Nanobody substitutions against the Sphingomonas protease inhibitor Inh

The nanobody covers a patch of beta strands and an adjoining loop on Inh, a protease inhibitor from Sphingomonas, where charged side chains lie among aromatic ones. All structures and outcomes here are computed predictions, not measurements.

Target sequence: MKHGFALAIALVVASPALAEDWDFMLTNGSGKPIKTIELAPAGTTDFKPQTIDPETRRDPVIKAGAKTTIRFDKAASQCRFDLKATFEDGTTQIWTGANVCDNSYITIKLANGKATISAN

Starting nanobody: QVQLQESGGGLVQAGGSLRLSCAASGSTFSIKNMGWYRQAPGKEREFVAAINRNGDSAYRDSVKGRFTISRDNAKNTVYLQMNSLKPEDTAVYYCAATSKPRVLYFDYWGQGTQVTVSS

Backbone model:
């Protein structure tokens, strides 16, 4: 009987520093109900959906003036994100350049067609 | 390092109110966000509320409108006003703090204070 050598497969474990769970508080200052929020690294078109936390969010729609937590995965070195909202009416808006490494409360605003961010 | 000390827990009847306090000491200049978590026996610790230095706040949906978080930066103290208490609010309440710009992540934790809501 041959004893087979067990080949120990060295799993390449991705470093935790390559991707991390992140969050911030979003205030919907657009004046319109938001159906979905997506995030992309700033200046890219790689918009991905947020991670939904059912315990912190009962309402699938983010009403005008409402606050909700946004939870997502990011590369450890990526701090600036573009935010894309899809409204209940199916139209979209992008806000650019939110720095989530420096700010934990982000307000998106839309006034007279002008998209702006306030961040803390 | 940051140390957190909770107070104000106790026994209250359903519909009643309690006010929790949590004082921070140590390296308090680095604290960006403070908050409250709770844990009932046999359950996972769950988010209740958070607040930044500017007073921007976040709440677990089940406590919105009943609980109010507030902060006194000069005293390095965070408060949780709990109104219209229900038996399901019974838990150990933990104060938490972080130096990171995060709403749902905390580095420092207090020892906890018991809140018991009887029917």
């Amino acid at each position: 009987m041959k004893h087979g050598f067990a080949l120990a497969i060295a799993l390449v474990v991705a470093s935790p520093a390559l991707a991390e769970d992140w969050d911030f508080m979003l205030t919907n200052g657009s004046g319109k109900p938001i159906k979905t929020i997506e995030l992309a690294p700033a200046g890219t078109t790689d918009f991905k959906p947020q991670t939904i936390d059912p315990e912190t969010r009962r309402d699938p729609v983010i009403k005008a003036g409402a606050k909700t937590t946004i939870r997502f995965d990011k590369a450890a070195s990526q701090c600036r994100f573009d935010l894309k909202a899809t409204f209940e009416d199916g139209t979209t808006q992008i806000w650019t350049g939110a720095n989530v490494c420096d700010n934990s409360y982000i307000t998106i605003k839309l006034a007279n067609g002008k998209a702006t961010i306030s961040a803390n | 390092q940051v140390q957190l000390q909770e107070s104000g827990g106790g026994l209250v009847q359903a519909g009643g109110s309690l006010r929790l306090s949590c004082a921070a000491s140590g390296s308090t200049f680095s604290i960006k966000n403070m908050g409250w978590y709770r844990q009932a026996p046999g359950k996972e610790r769950e988010f209740v509320a958070a607040i930044n230095r500017n007073g921007d706040s976040a709440y677990r949906d089940s406590v919105k409108g009943r609980f109010t978080i507030s902060r006194d930066n000069a005293k390095n103290t965070v408060y949780l006003q709990m109104n219209s208490l229900k038996p399901e609010d019974t838990a150990v309440y933990y104060c938490a703090a972080t130096s990171k710009p995060r709403v749902l992540y905390f580095d420092y934790w207090g020892q906890g204070t018991q809140v018991t809501v009887s029917s």

Numbering is sequential along each chain rather than by an antibody scheme, and substitutions are always in the binder. Initially, the binder's CDR3 loop lies along target residues D21 to M25, while CDR1 and CDR2 meet target S104, Y105 and N120.

What happens with I51V and P101H, where the isoleucine grazes target Y105 and the proline rests on target C101, D102 and N103? Predicted binding is stronger, and both are kept. H101 preserves the loop contacts and adds a hydrogen bond to the target D102 backbone, while binder L104 gains target R71. The new bond may help, but neither substitution is tested alone.

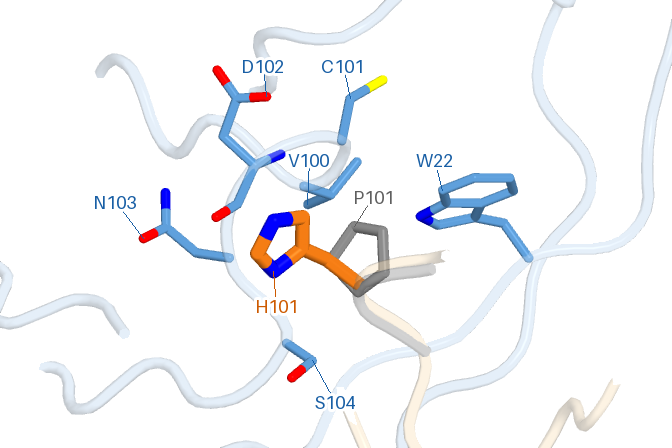
P101H beside target C101, D102 and N103, with the old side chain gray, the new one orange and target residues blue. The close-ups each come from a single predicted structure, whose polar contacts are dashed; the text follows the consensus of the predictions, so the two can differ.

Binder R102 forms a salt bridge with target D23, touches W22 and bonds to the D21 backbone, while binder Y105 only brushes D23. How do R102E and Y105L fare? The variant ranks far worse and cannot be placed reliably on the target. Glutamate is probably repelled by the two aspartates, though the leucine may contribute.

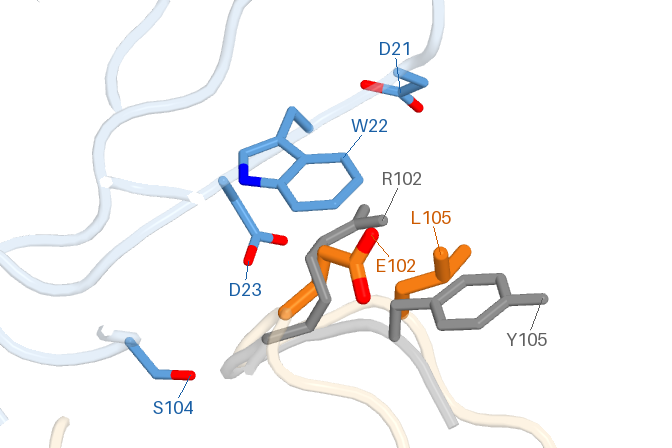
R102E and Y105L with target D21, W22 and D23.

What about N33S in CDR1 and N52V in CDR2, where the first asparagine skims target S104 and Y105 and the second leans on that tyrosine? Computed binding goes down sharply. V52 still meets the tyrosine, but S33 has no stable contact, and the binder's S57 backbone loses its hydrogen bond to target K67. One or both asparagines may help position CDR2.

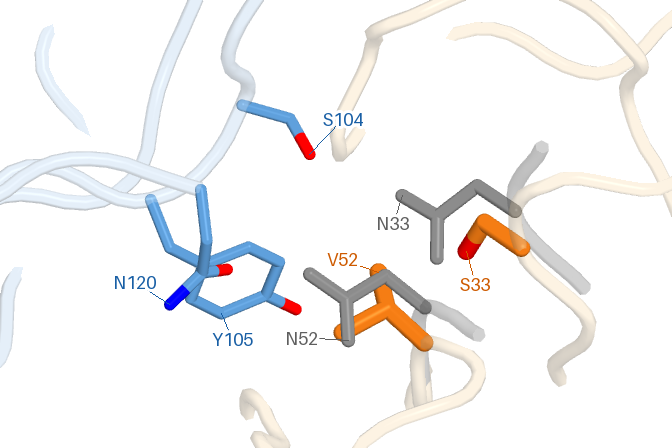
N33S and N52V with target S104, Y105 and N120.

How do R102K and Y105F do, replacing the binder's salt bridge and its faint tyrosine contact with target D23? Predicted affinity is much lower. K102 keeps target W22 and the D21 backbone bond but misses the salt bridge, although F105 now lies against target D21, W22, D23 and R71. Positive charge alone seems insufficient here.

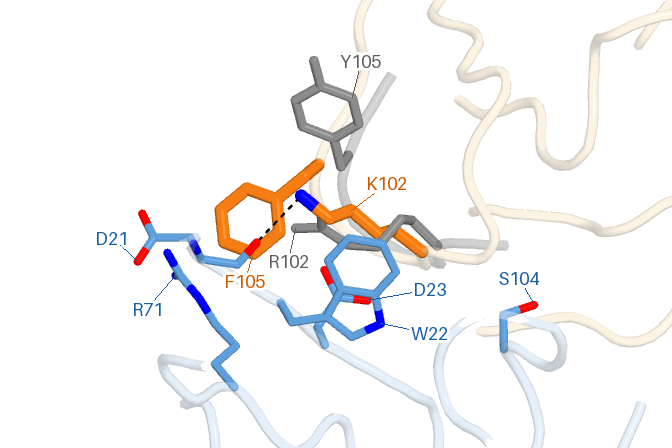
R102K and Y105F with target D21, W22, D23 and R71.

Binder D56 rests against target Y105 and N120, and binder S57 bonds through its backbone to target K67. What follows from D56V and S57V? The pair scores far below the best design so far. V56 keeps both neighbours, but the K67 bond disappears, perhaps because branched valines shift the backbone.

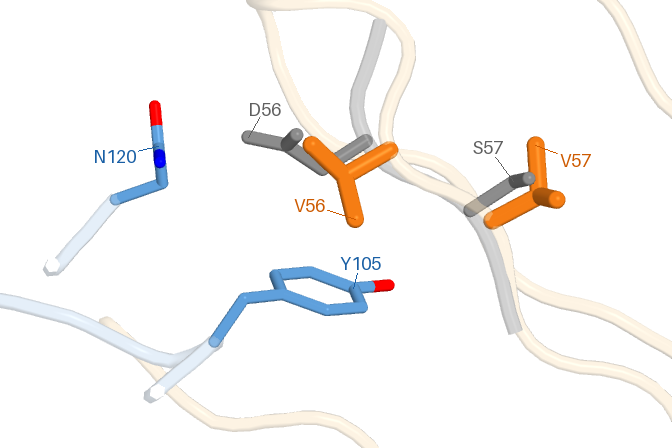
D56V and S57V with target Y105 and N120.

What does R102Y alone do, replacing the arginine that engages target D21, W22 and D23? Predicted binding is much weaker, with no trustworthy bound arrangement. An uncharged ring presumably cannot replace arginine's pairing with this acidic strand.

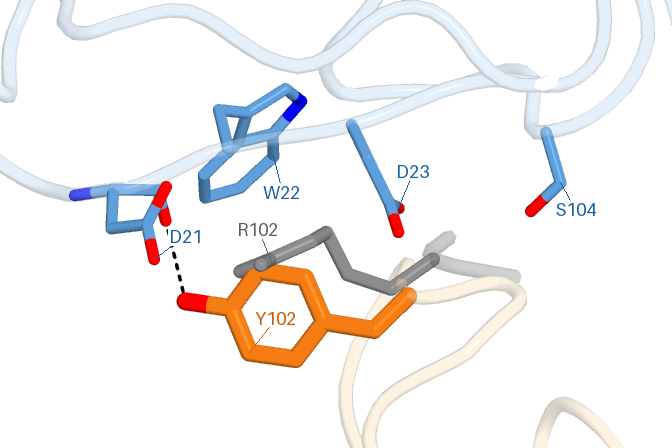
R102Y with target D21, W22 and D23.

Binder N33 lightly touches target S104 and Y105, while binder L104 contacts target D23, T69 and R71 and bonds to D23 through its backbone. Where do N33L and L104I leave the design? It ranks far worse. Its placement is too uncertain for contacts to explain why, or to implicate either substitution.

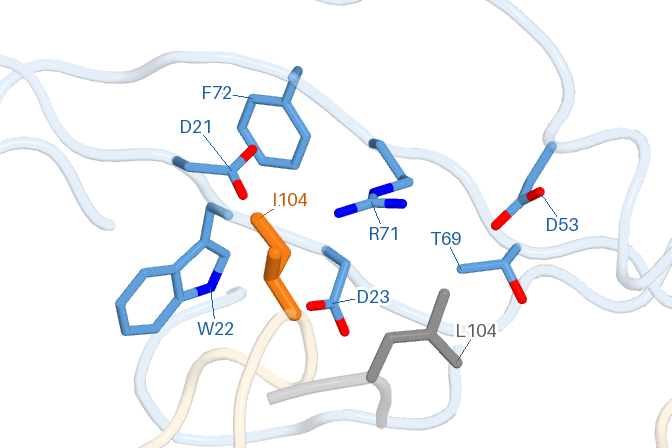
L104I, with the variant overlaid on the earlier design's pose, near target D23, T69 and R71.

What comes of N54Y and H101A, when the asparagine bonds to target N120 and the histidine to the target D102 backbone? Computed binding goes up, and both carry forward. Y54 lies against N120, and A101 fits against target D102, N103 and S104. Binder D56 gains a hydrogen bond to N120, binder K100 reaches target W22, and binder R102 adds a salt bridge to target D21, though binder D61 leaves target R58. The small alanine may let CDR3 settle closer, but the credit cannot be divided.

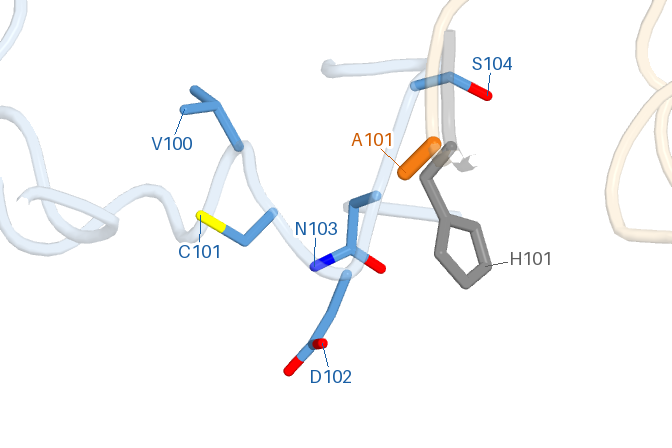
H101A with target V100 through S104.

How do S57R and R102N fare, given the serine's backbone bond to target K67 and the arginine's salt bridges to target D21 and D23? Predicted affinity is lower. N102 hydrogen bonds to D23, but the salt bridges and the K67 bond are gone. Neutral hydrogen bonds may only partly replace the charged pairs.

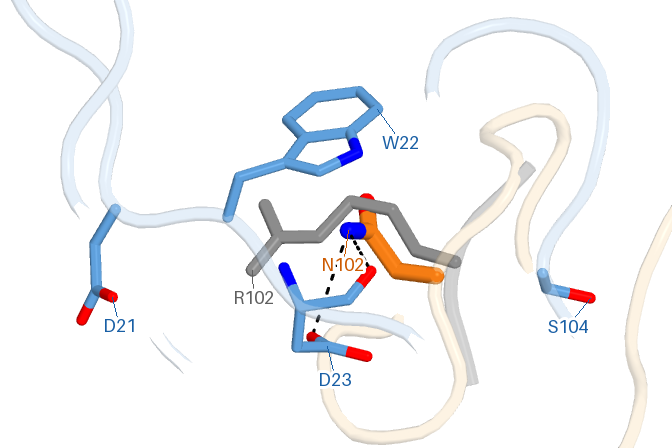
R102N with target D21, W22 and D23.

What does N52V do by itself, where the asparagine leans on target Y105? It scores far below the best design so far. Valine retains that contact, yet binder Y54 loses target N120 and binder S57 loses its bond to target K67. This suggests that N52 supports the arrangement of the surrounding loop.

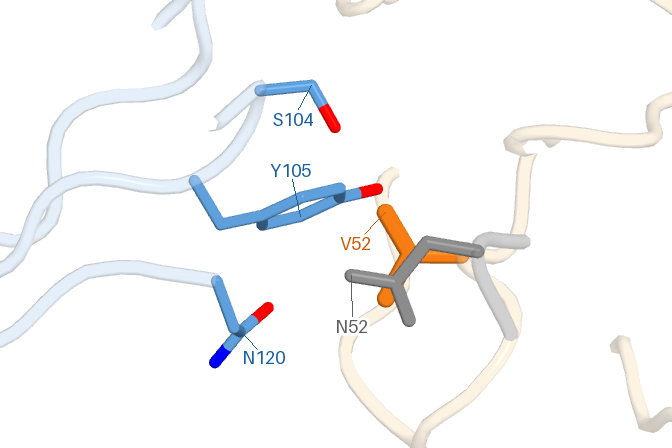
N52V with target S104, Y105 and N120.

Binder N33 now hydrogen bonds to target S104, and binder Y54 rests on target N120. What is the effect of N33T and Y54N? Predicted binding is weaker. N54 bonds to N120, but T33 hardly reaches S104, binder D56 loses its N120 bond, and binder R102 loses its salt bridge to target D21. Either substitution could be loosening this network.

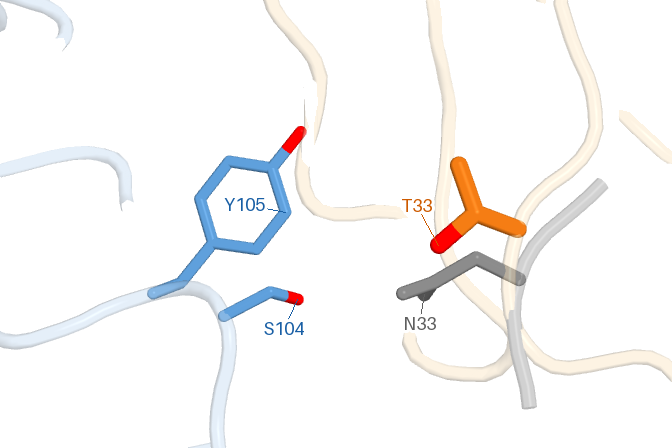
N33T with target S104 and Y105.

What about A101M, where alanine sits against target D102, N103 and S104? The variant ranks much worse. Methionine adds target C101, but binder K100 leaves target W22 and binder R102 loses its salt bridge to target D21. The longer side chain probably displaces its CDR3 neighbours.

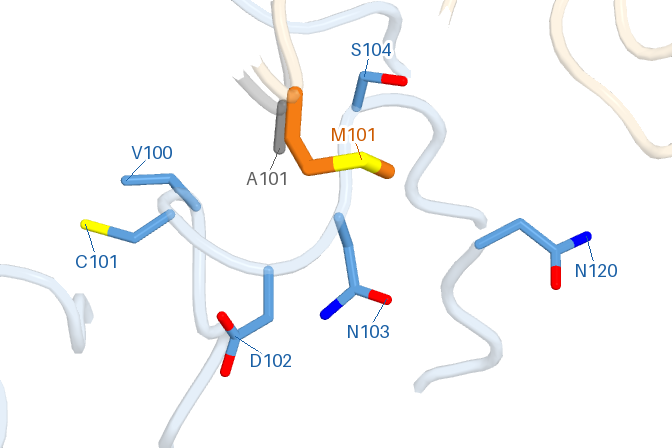
A101M with target V100 through S104.

Binder D56 touches target Y105 and hydrogen bonds to target N120, so how does D56F compare? Computed binding is about level, and aspartate stays. The ring contacts both target residues, while the bond to target S104 passes from binder N33 to N52. Aromatic packing may offset the lost N120 bond.

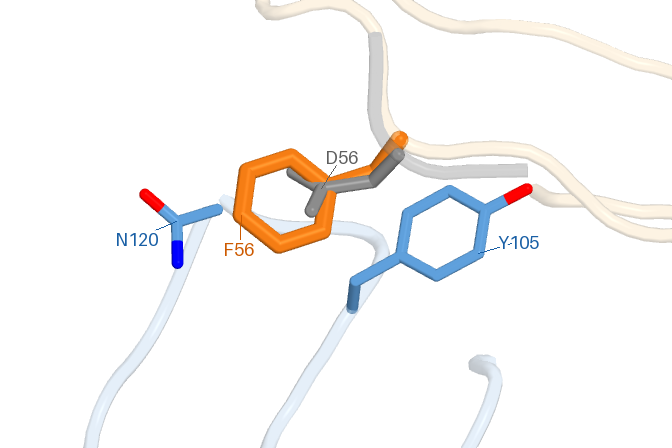
D56F with target Y105 and N120.

Binder V103 nestles among target F24, M25, S104 and Y105, with its backbone bonded to D23, which the binder's own Y105 grazes. What do V103F and Y105R bring? Predicted affinity is far lower. F103 keeps the backbone bond but loses S104. R105 takes the target D21 salt bridge from binder R102 and sits near positive target R71. Crowding, repulsion or both may be responsible.

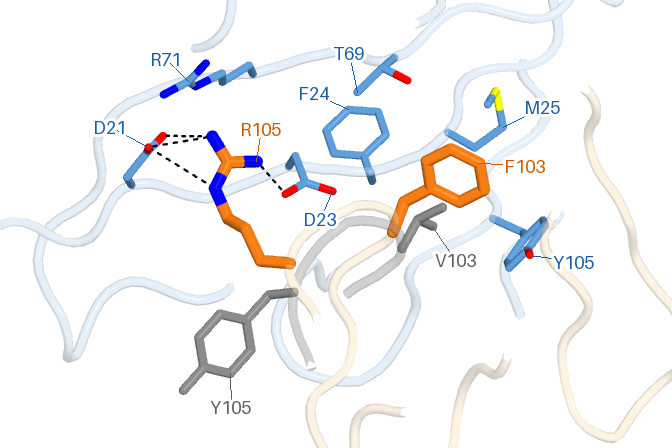
V103F and Y105R with target D21, F24, M25, R71 and Y105.

How do V51I and D56Y perform, where valine skims target Y105 and aspartate contacts target Y105 and N120? The ranking is essentially unchanged, and neither is kept. I51 makes no lasting contact, and Y56 preserves the aspartate's contacts and hydrogen bond, though binder Y54 leaves N120. Position 56 apparently has room for a ring.

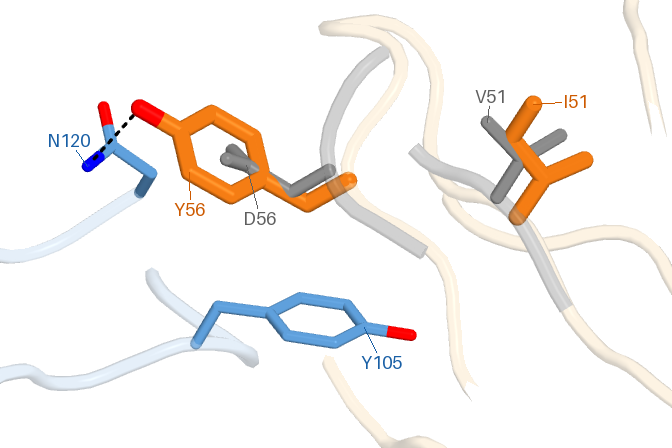
V51I and D56Y with target Y105 and N120.

What does K32R do in CDR1, where lysine only just reaches target D102? Predicted binding is about the same, so lysine remains. Arginine adds a hydrogen bond to the D102 backbone, which may be worth little more than the bonds to water it would replace.

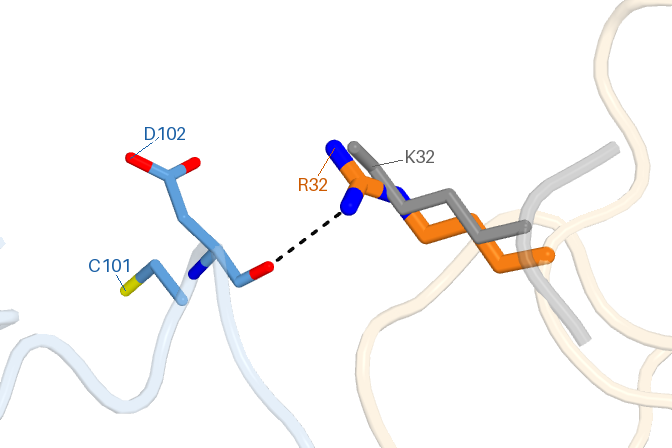
K32R with target C101 and D102.

What follows from S57N, at the serine whose backbone bonds to target K67? It scores roughly even with the best design so far and is not adopted. Asparagine keeps that bond and adds a side-chain bond to K67, suggesting that the backbone interaction matters more.

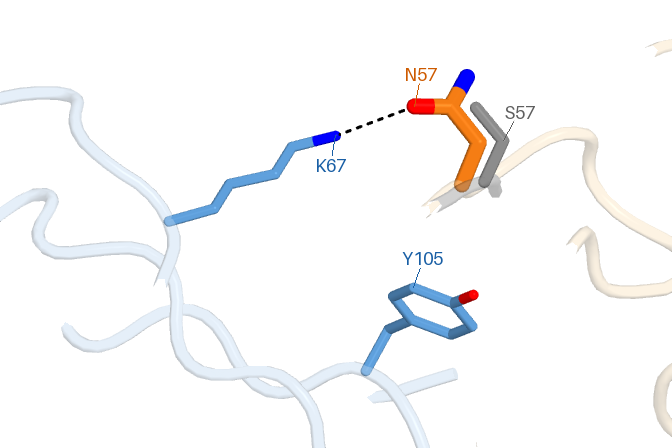
S57N with target K67 and Y105.

How does A58S fare in CDR2, where alanine brushes target M25 and Y105? Predicted affinity is higher, and serine is kept. Its hydroxyl hydrogen bonds to the target tyrosine, probably securing CDR2 with little added bulk.

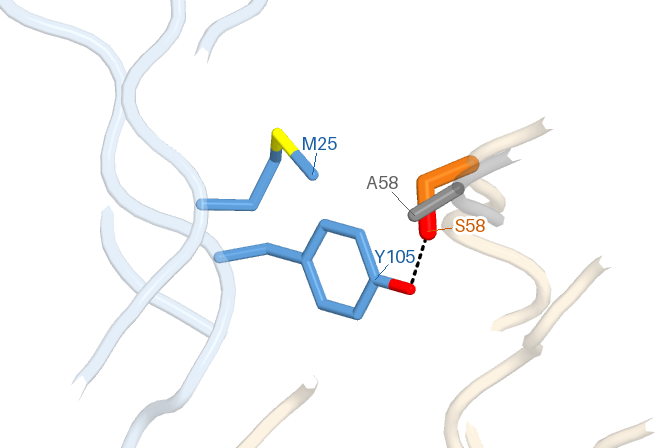
A58S with target M25 and Y105.

Binder N52 and D56 both touch target Y105, and D56 bonds to target N120. What results from N52H and D56N? Computed binding goes down steeply. Both new residues still meet the tyrosine, but the hydrogen bonds to target K67, S104, Y105 and N120 vanish. Histidine may disturb the loop as valine seems to, although D56N could share the blame.

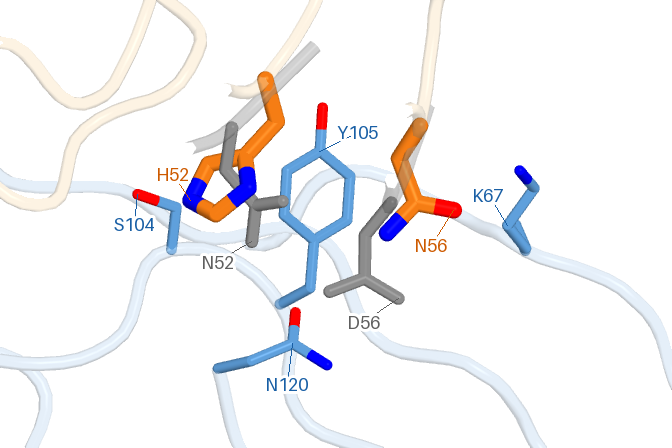
N52H and D56N with target K67, S104, Y105 and N120.

The best design overall carries I51V, N54Y, A58S and P101A. It ranks far better than the start, and its interface is predicted with confidence.

Final nanobody: QVQLQESGGGLVQAGGSLRLSCAASGSTFSIKNMGWYRQAPGKEREFVAAVNRYGDSSYRDSVKGRFTISRDNAKNTVYLQMNSLKPEDTAVYYCAATSKARVLYFDYWGQGTQVTVSS

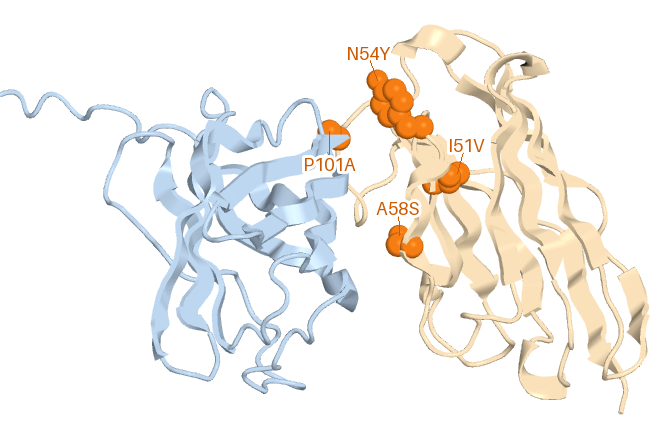
The final complex, with the target pale blue, the binder pale orange and side chains that differ from the start as orange spheres.

The predictions favor a CDR3 anchored by arginine at binder position 102, paired with target D21 and D23. Beside it, binder V103 and L104 supply aliphatic packing and backbone bonds to D23, while alanine suits position 101 far better than methionine. Around target S104 and Y105, they favor small polar binder residues: asparagine at 33 and 52 and serine at 58. Binder Y54 and D56 cover target N120, with aromatic rings tolerated at 56, and serine or asparagine at 57 preserves the backbone bond to target K67. The predictions argue against replacing binder R102 or N52 and, less certainly, against bulk at binder position 103 or positive charge at 105. An added contact is a poor trade when neighbouring residues lose their salt bridges or backbone bonds.